# Binding a tryptophan-bearing loop of a histidine phosphatase

A loop tryptophan, offering its broad indole ring to nonpolar side chains, marked the binding site on a histidine phosphatase family protein from Bacteroidaceae. Its partner was a helical minibinder of 72 residues.

Target sequence: MKELVGEESMYFYVSPFWRTRSTFENIALSFPRNQFEYSEEPRLREQEWGYLRTYAELQQLKKERRDYGIFYFRFPGGEAGTDVYDRINDLLGSLHRDFLREDYPQNCVLITHSLAIRLFVMRWFHLTVEEFEQMRSPKNGQLVILQLNDDTGDYELVTPLEKDGTAVRRSRPIRLL

Starting design: MSDPLDDLLNEMLADDSPELRAAVDELHALAEAARPETRREIEAERRAYVLGGGKEPYKAFVLRMIRKYPGR

The predicted pose of the binder on its target:
Amino acid sequence: MKELVGEESMYFYVSPFWRTRSTFENIALSFPRNQFEYSEEPRLREQEWGYLRTYAELQQLKKERRDYGIFYFRFPGGEAGTDVYDRINDLLGSLHRDFLREDYPQNCVLITHSLAIRLFVMRWFHLTVEEFEQMRSPKNGQLVILQLNDDTGDYELVTPLEKDGTAVRRSRPIRLL
Amino acid sequence: MSDPLDDLLNEMLADDSPELRAAVDELHALAEAARPETRREIEAERRAYVLGGGKEPYKAFVLRMIRKYPGR
């Protein structure tokens, strides 16, 4: 991350769970306190799984989700992929408004979960549901980084997402790790 | 095809053993028999473990919960 950002300013949006808070704390140790701002963002939380279940029910749910598809499948008592997509889409609207602030940092950093990252990428690039279902899991990704391009004035997604030539059809470059 | 949430389920169930199966079913039975407040506590702890990714294998978490809530 330090290689991507250098001395640039950052705003961190952190999912309010122990793992993502720990990730933020470890990253923050690498930067001066005056180089970043942060807040906790509940819309970045992982998909809710709902009720306590027997072992057989867990195995069946795993199979059903795989067969039905990640995007539309709803955990009974929990969330569907579409619920997470909707709150990520709502967050994206808030981020676009934040980006309009004259003093907004050069880097927007989301510290979140693998499903939320995939859904964010789906929304950012306007991928179809089929394209989403074919997307590979981010390797070590709990991060989305949107970096200001001084030449265009737009924020660009620079977080690496592991590409499968068949899974991502948009030609917009993804800045890598 | 690998999916992050499916990978988490696989991690939770990686020890597909008779002991894990029995422990998961015992915790479910404890929660079903518990007073509503206790059931809510058990469910909240499981949800927090799942969503937070837990600091221990799922089997260990389940066994700890069974010991914490020893029965009727």
């Amino acid at each position: 991350m330090k290689e991507l950002v250098g001395e640039e300013s950052m705003y961190f949006y952190v999912s309010p769970f122990w793992r993502t808070r720990s990730t933020f704390e470890n990253i923050a140790l690498s930067f001066p306190r005056n180089q970043f701002e942060y807040s906790e963002e509940p819309r970045l939380r992982e998909q809710e799984w709902g009720y306590l279940r027997t072992y057989a029910e867990l195995q069946q749910l795993k199979k059903e989700r795989r067969d039905y598809g990640i995007f539309y499948f709803r955990f009974p008592g929990g969330e569907a992929g579409t619920d997470v997509y909707d709150r990520i889409n709502d967050l994206l609207g808030s981020l676009h408004r934040d980006f309009l602030r004259e003093d907004y940092p050069q880097n927007c950093v989301l510290i979140t979960h693998s499903l939320a990252i995939r859904l964010f990428v789906m929304r950012w690039f306007h991928l179809t549901v089929e394209e989403f279902e074919q997307m590979r899991s981010p390797k070590n990704g709990q991060l989305v980084i949107l970096q200001l391009n001084d030449d265009t004035g737009d924020y660009e997604l620079v977080t690496p997402l592991e590409k499968d030539g068949t899974a991502v059809r948009r030609s917009r470059p993804i800045r890598l790790l | 095809m690998s999916d992050p949430l499916d990978d988490l389920l696989n991690e939770m169930l990686a020890d597909d053993s008779p002991e894990l199966r029995a422990a998961v079913d015992e915790l479910h039975a404890l929660a079903e028999a518990a007073r509503p407040e206790t059931r809510r506590e058990i469910e909240a702890e499981r949800r927090a473990y799942v969503l937070g990714g837990g600091k221990e294998p799922y089997k260990a978490f389940v066994l700890r919960m069974i010991r914490k809530y020893p029965g009727r």

The binder's first helix covered this residue, Trp49, its second lay along target Leu52 to Tyr55, and its third reached target Gly50 and Leu52. All structures and binding outcomes were computed, and none was tested by experiment. Each step mutated the working design, the best sequence up to that point.

## Aspartate 25 to arginine

The variant carrying aspartate 25 to arginine was predicted to bind worse and was set aside. Asp25, in the second helix, had hydrogen-bonded to the backbone of target Tyr55. The variant could not be placed reliably, but arginine, a long hydrogen-bond donor, probably could not replace a short acceptor.

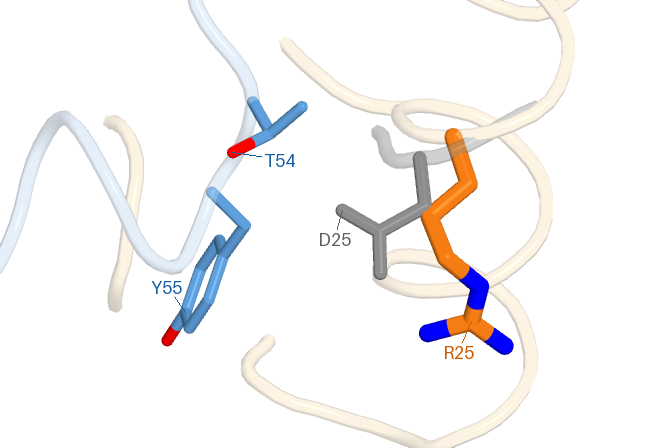
Aspartate 25 to arginine beside target Thr54 and Tyr55, with the old side chain gray, the new one orange and target residues blue. These views use one predicted model apiece and draw its polar contacts as dashes; the text counts only contacts that most of the models share.

## Asparagine 10 to glutamate, isoleucine 42 to arginine

With asparagine 10 to glutamate and isoleucine 42 to arginine, predicted affinity fell, and neither was kept. Asn10 in the first helix had hydrogen-bonded to target Lys62, while Ile42 in the third only grazed target Leu52. Glutamate might have paired with the lysine, but no dependable model emerged to explain the loss.

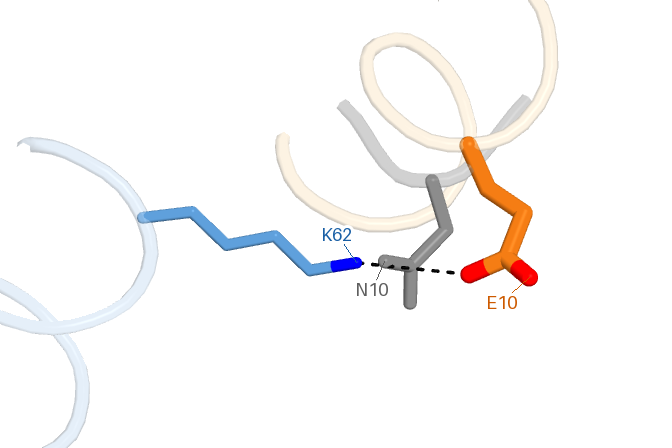
Asparagine 10 to glutamate beside target Lys62.

## Glycine 54 to tryptophan

Following glycine 54 to tryptophan, the complex showed essentially unchanged predicted binding, so glycine stayed. This binder loop residue had only brushed target Trp18. The variant's placement was uncertain, leaving no evidence that the added ring found a partner.

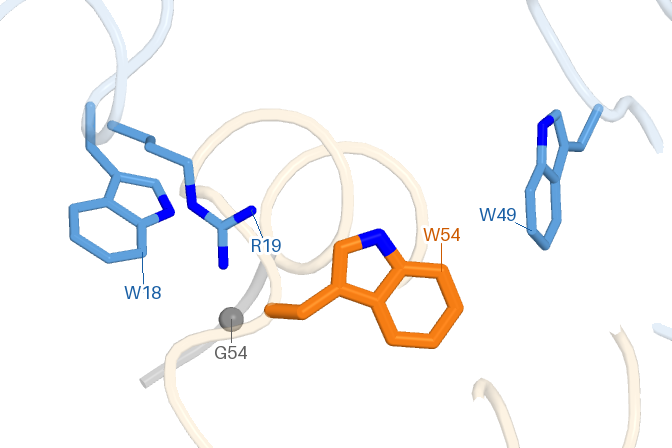
Glycine 54 to tryptophan, overlaid on the earlier pose, with target Trp18, Arg19 and Trp49.

## Leucine 20 to tyrosine

Changing leucine 20 to tyrosine gave far better predicted binding and a new working design. Both side chains packed against target Tyr55 from the second helix, but an aromatic ring may have matched it better. Binder Leu13 also gained a backbone hydrogen bond to Tyr55 and packing against target Gln59 and Lys62, suggesting that the neighboring helix had settled more closely.

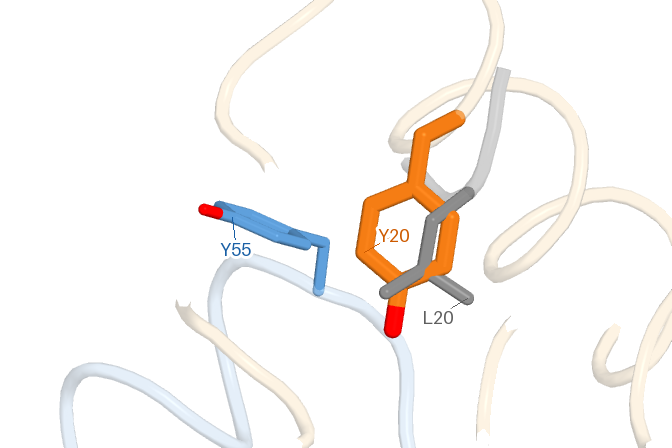
Leucine 20 to tyrosine beside target Tyr55.

## Tyrosine 20 to valine, leucine 27 to isoleucine

With tyrosine 20 to valine and leucine 27 to isoleucine, predicted affinity fell sharply, and the pair was dropped. Tyr20 had rested on target Tyr55, and Leu27 on target Leu52. Both replacements branch near the backbone, which suits helices less well and may have spoiled this packing, though no reliable structure confirmed it.

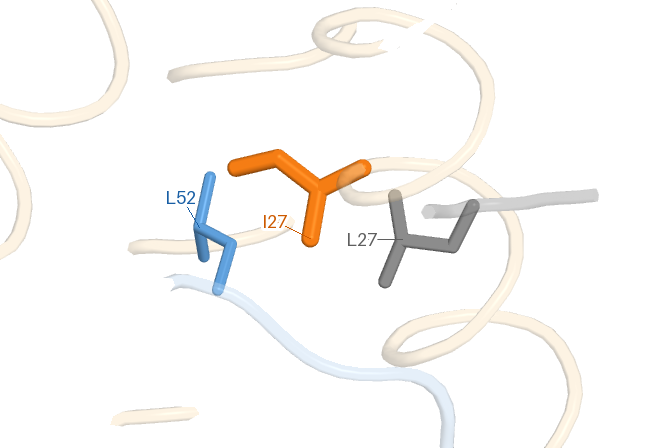
Leucine 27 to isoleucine beside target Leu52.

## Valine 50 to leucine, leucine 51 to aspartate

Following valine 50 to leucine and leucine 51 to aspartate, the complex showed improved predicted binding, and both third-helix mutations were kept. Position 50 still packed against target Trp49. Leu51 had lain against target Phe17 and Glu46; Asp51 packed against Phe17 and Trp18, hydrogen-bonded to the target backbone at Trp18 and Arg19, and bonded to Arg19 through its own backbone.

Those two residues began a target helix, where free backbone amides commonly welcome a carboxylate. This plausibly helped, although neither mutation was tested alone. Elsewhere, binder Arg46 gained a hydrogen bond to the backbone of target Tyr51 and approached target Arg53, while binder Pro4 and Glu43 lost contacts.

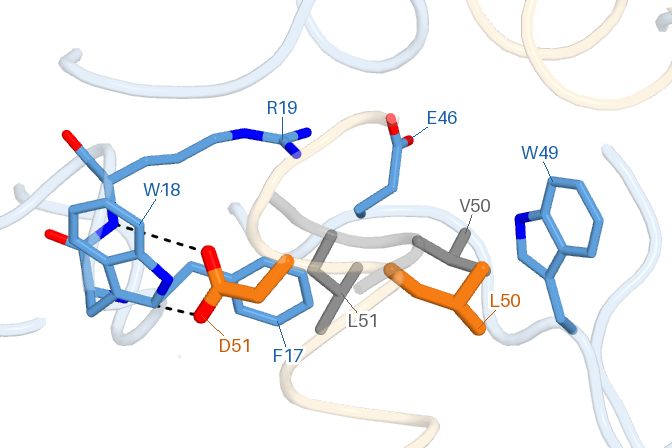
Leucine 51 to aspartate and valine 50 to leucine with target Phe17, Trp18, Arg19, Glu46 and Trp49.

## Serine 2 to isoleucine, tyrosine 20 to leucine

The variant combining serine 2 to isoleucine with tyrosine 20 to leucine was predicted to bind worse and was discarded. Near the binder's amino terminus, Ile2 made a backbone hydrogen bond to target Ser137, which Ser2 had scarcely reached. Leu20 still met target Tyr55, but binder Asp15 lost its backbone hydrogen bond to that tyrosine, and binder Leu27 left target Leu52. Given the earlier single mutation at position 20, removing the ring was the likelier cause.

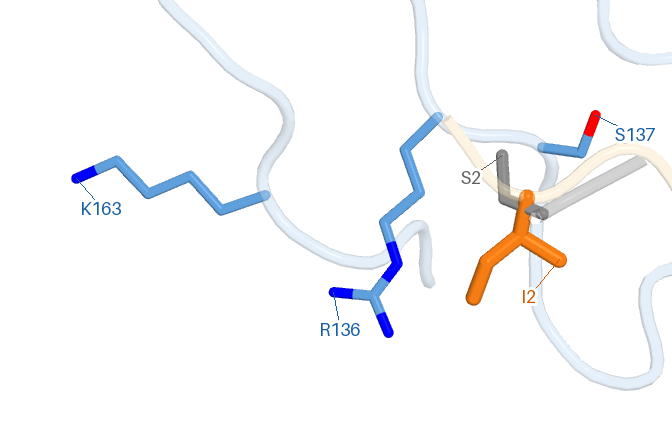
Serine 2 to isoleucine with target Arg136, Ser137 and Lys163.

## Aspartate 3 to glutamate, aspartate 16 to isoleucine

With aspartate 3 to glutamate and aspartate 16 to isoleucine, predicted affinity dropped steeply, and both binder loop aspartates stayed. Asp3 had formed a salt bridge with target Arg65 and packed against target Ile70; Asp16 had only skimmed target Tyr55. A longer acid may have misaligned the bridge, or isoleucine disturbed its loop, but the variant yielded no trustworthy pose.

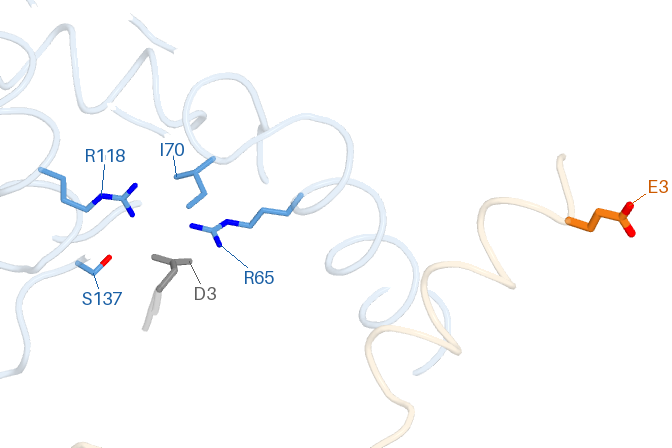
Aspartate 3 to glutamate, overlaid on the earlier pose, with target Arg65, Ile70, Arg118 and Ser137.

## Arginine 21 to lysine, arginine 46 to glutamate

Following arginine 21 to lysine and arginine 46 to glutamate, the complex showed impaired predicted binding, and neither was adopted. Lys21 preserved packing against target Tyr55. Glu46 still touched target Leu52, though binder Leu27 no longer did, and arginine's hydrogen bonds to the target backbone at Gly50 and Tyr51 disappeared. Glutamate cannot donate to backbone carbonyls, a loss that may have outweighed any relief from repulsion by target Arg53.

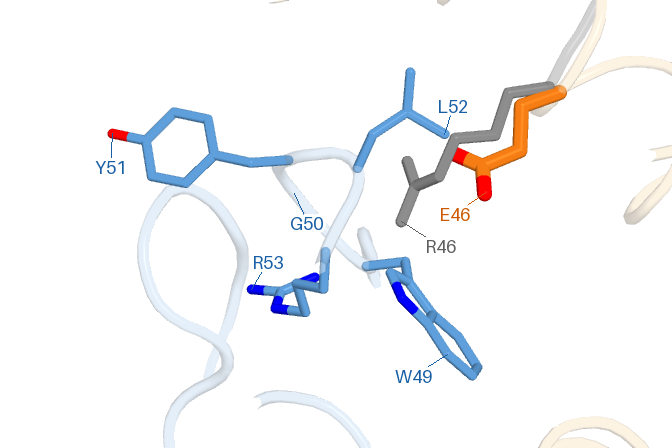
Arginine 46 to glutamate with target Trp49, Gly50, Tyr51, Leu52 and Arg53.

## Arginine 21 to leucine, valine 24 to isoleucine

The variant bearing arginine 21 to leucine and valine 24 to isoleucine was predicted to bind less well and was rejected. Both positions still met target Tyr55, but position 24 lost target Thr54, and binder Leu27 lost target Leu52. The new shapes perhaps shifted the second helix against the target.

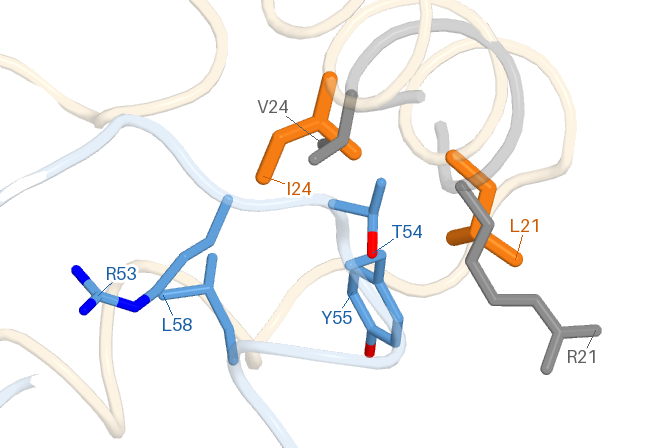
Valine 24 to isoleucine and arginine 21 to leucine with target Arg53, Thr54, Tyr55 and Leu58.

## Leucine 13 to glutamine, tyrosine 58 to phenylalanine

With leucine 13 to glutamine and tyrosine 58 to phenylalanine, predicted affinity fell greatly, leaving the working design unchanged. Leu13 had packed among target Tyr55, Leu58, Gln59 and Lys62, whereas Gln13 merely grazed Tyr55 and Lys62. Position 58, in the fourth helix, lost its already faint contacts. Despite some new contacts along the first helix, binder Leu9 and Met12 left target Trp49. Putting a polar amide in leucine's snug seat was the likelier cause.

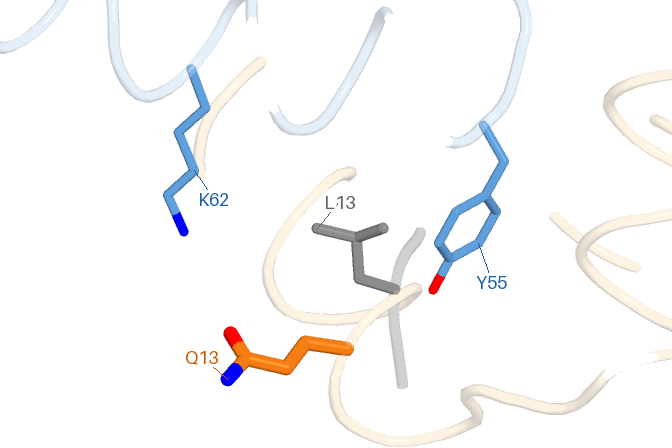
Leucine 13 to glutamine, with the old binder overlaid on the new pose, beside target Tyr55 and Lys62.

## Aspartate 25 to asparagine, arginine 46 to leucine

Following aspartate 25 to asparagine and arginine 46 to leucine, predicted binding was severely impaired, and the pair was abandoned. Both original residues had hydrogen-bonded to the target backbone, Asp25 at Tyr55 and Arg46 at Gly50 and Tyr51. No convincing pose resulted, but a neutral amide may have weakened one attachment while leucine removed the other.

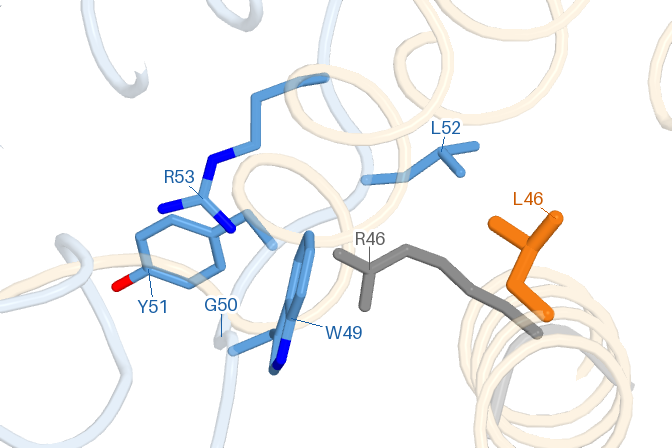
Arginine 46 to leucine, overlaid on the earlier pose, with target Trp49 through Arg53.

## Leucine 50 to arginine

Changing leucine 50 to arginine gave weaker predicted binding, so leucine remained. Arg50 kept the contact with target Trp49, reached target Phe17 and formed a salt bridge with target Glu48. Binder Ile42 was not involved in these changes, but in the first helix Leu5 gained target Phe75 while Leu9 lost Trp49. The added contacts apparently did not repay disturbed packing around the indole, or the cost of partly burying a charge.

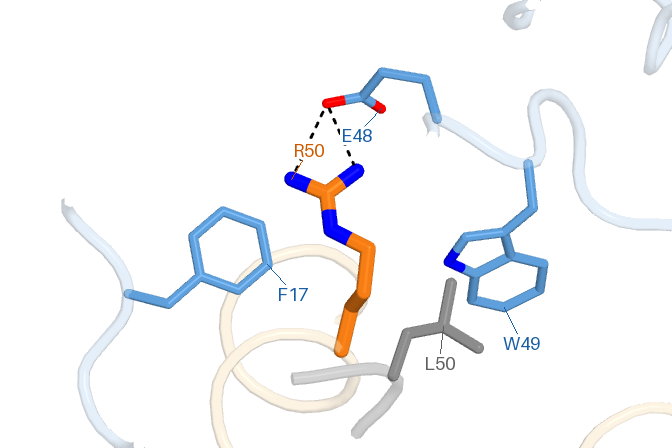
Leucine 50 to arginine with target Phe17, Glu48 and Trp49.

## Aspartate 6 to isoleucine

With aspartate 6 to isoleucine, predicted affinity plunged, and aspartate was retained. Asp6, in the first helix, had formed a salt bridge with target Arg65, which a hydrocarbon side chain cannot make. Although the variant's position was unresolved, this single mutation suggested that the charge pair mattered considerably.

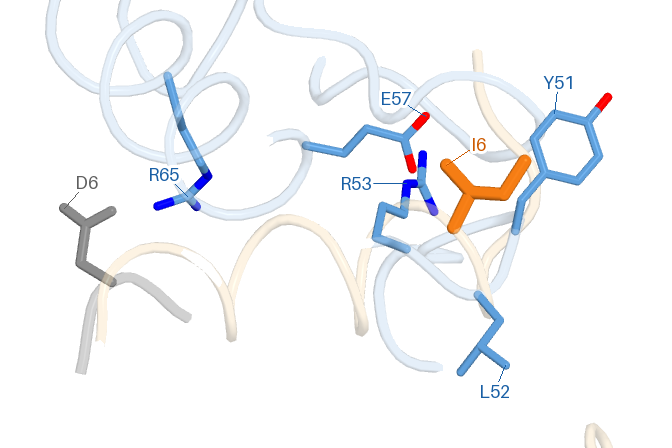
Aspartate 6 to isoleucine, overlaid on the earlier pose, with target Tyr51, Leu52, Arg53, Glu57 and Arg65.

## Leucine 5 to isoleucine, histidine 28 to phenylalanine

Following leucine 5 to isoleucine and histidine 28 to phenylalanine, the complex showed improved predicted binding, and both were kept. Ile5 in the first helix retained target Trp49 and Arg65 and exchanged Gln47 for Phe75. Phe28 in the second added target Leu52 to histidine's contacts with Arg53 and Thr54. Binder Asp51 also gained a hydrogen bond to target Trp18. Better nonpolar packing probably contributed, but the credit could not be divided.

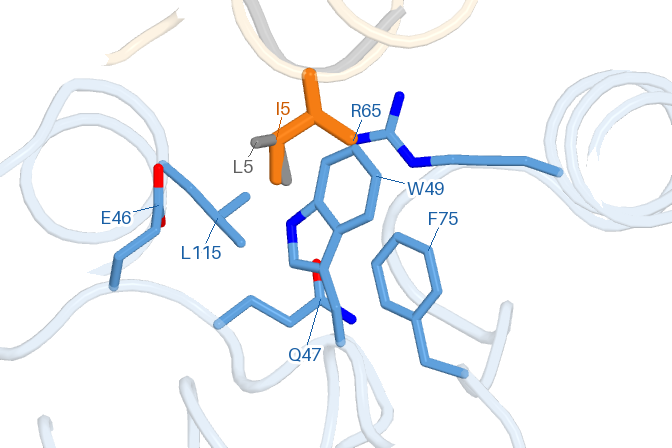
Leucine 5 to isoleucine with target Glu46, Gln47, Trp49, Arg65, Phe75 and Leu115.

## The resulting design

This last working design was the best overall. Carrying Ile5, Tyr20, Phe28, Leu50 and Asp51, it had a confidently modelled interface and was predicted to bind far better than the start.

Final design: MSDPIDDLLNEMLADDSPEYRAAVDELFALAEAARPETRREIEAERRAYLDGGGKEPYKAFVLRMIRKYPGR

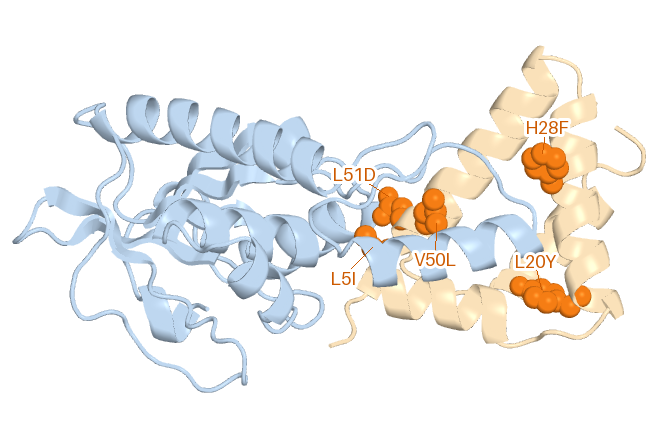
The final complex, with the target pale blue, the binder pale orange and side chains that differ from the start as orange spheres.

## What the target asked of a binder

The predictions favored nonpolar side chains at binder positions 5, 8, 9, 12 and 50 around target Trp49, leucine at 13 and tyrosine at 20 against target Tyr55, and Val24, Leu27 and Phe28 along target Leu52 to Tyr55. They also favored polar groups matched to the target backbone, from Asp25, Arg46 and Asp51, and aspartates at 3 and 6 facing target Arg65. Single mutations supported the choices at 6, 20, 25 and 50; the rest relied on paired mutations or modelled contacts.

The models disfavored giving up those backbone bonds or salt bridges and placing polar or charged groups at 13 or 50. A new contact, even a salt bridge, did not ensure better predicted binding when packing around the target's tryptophan was lost with it.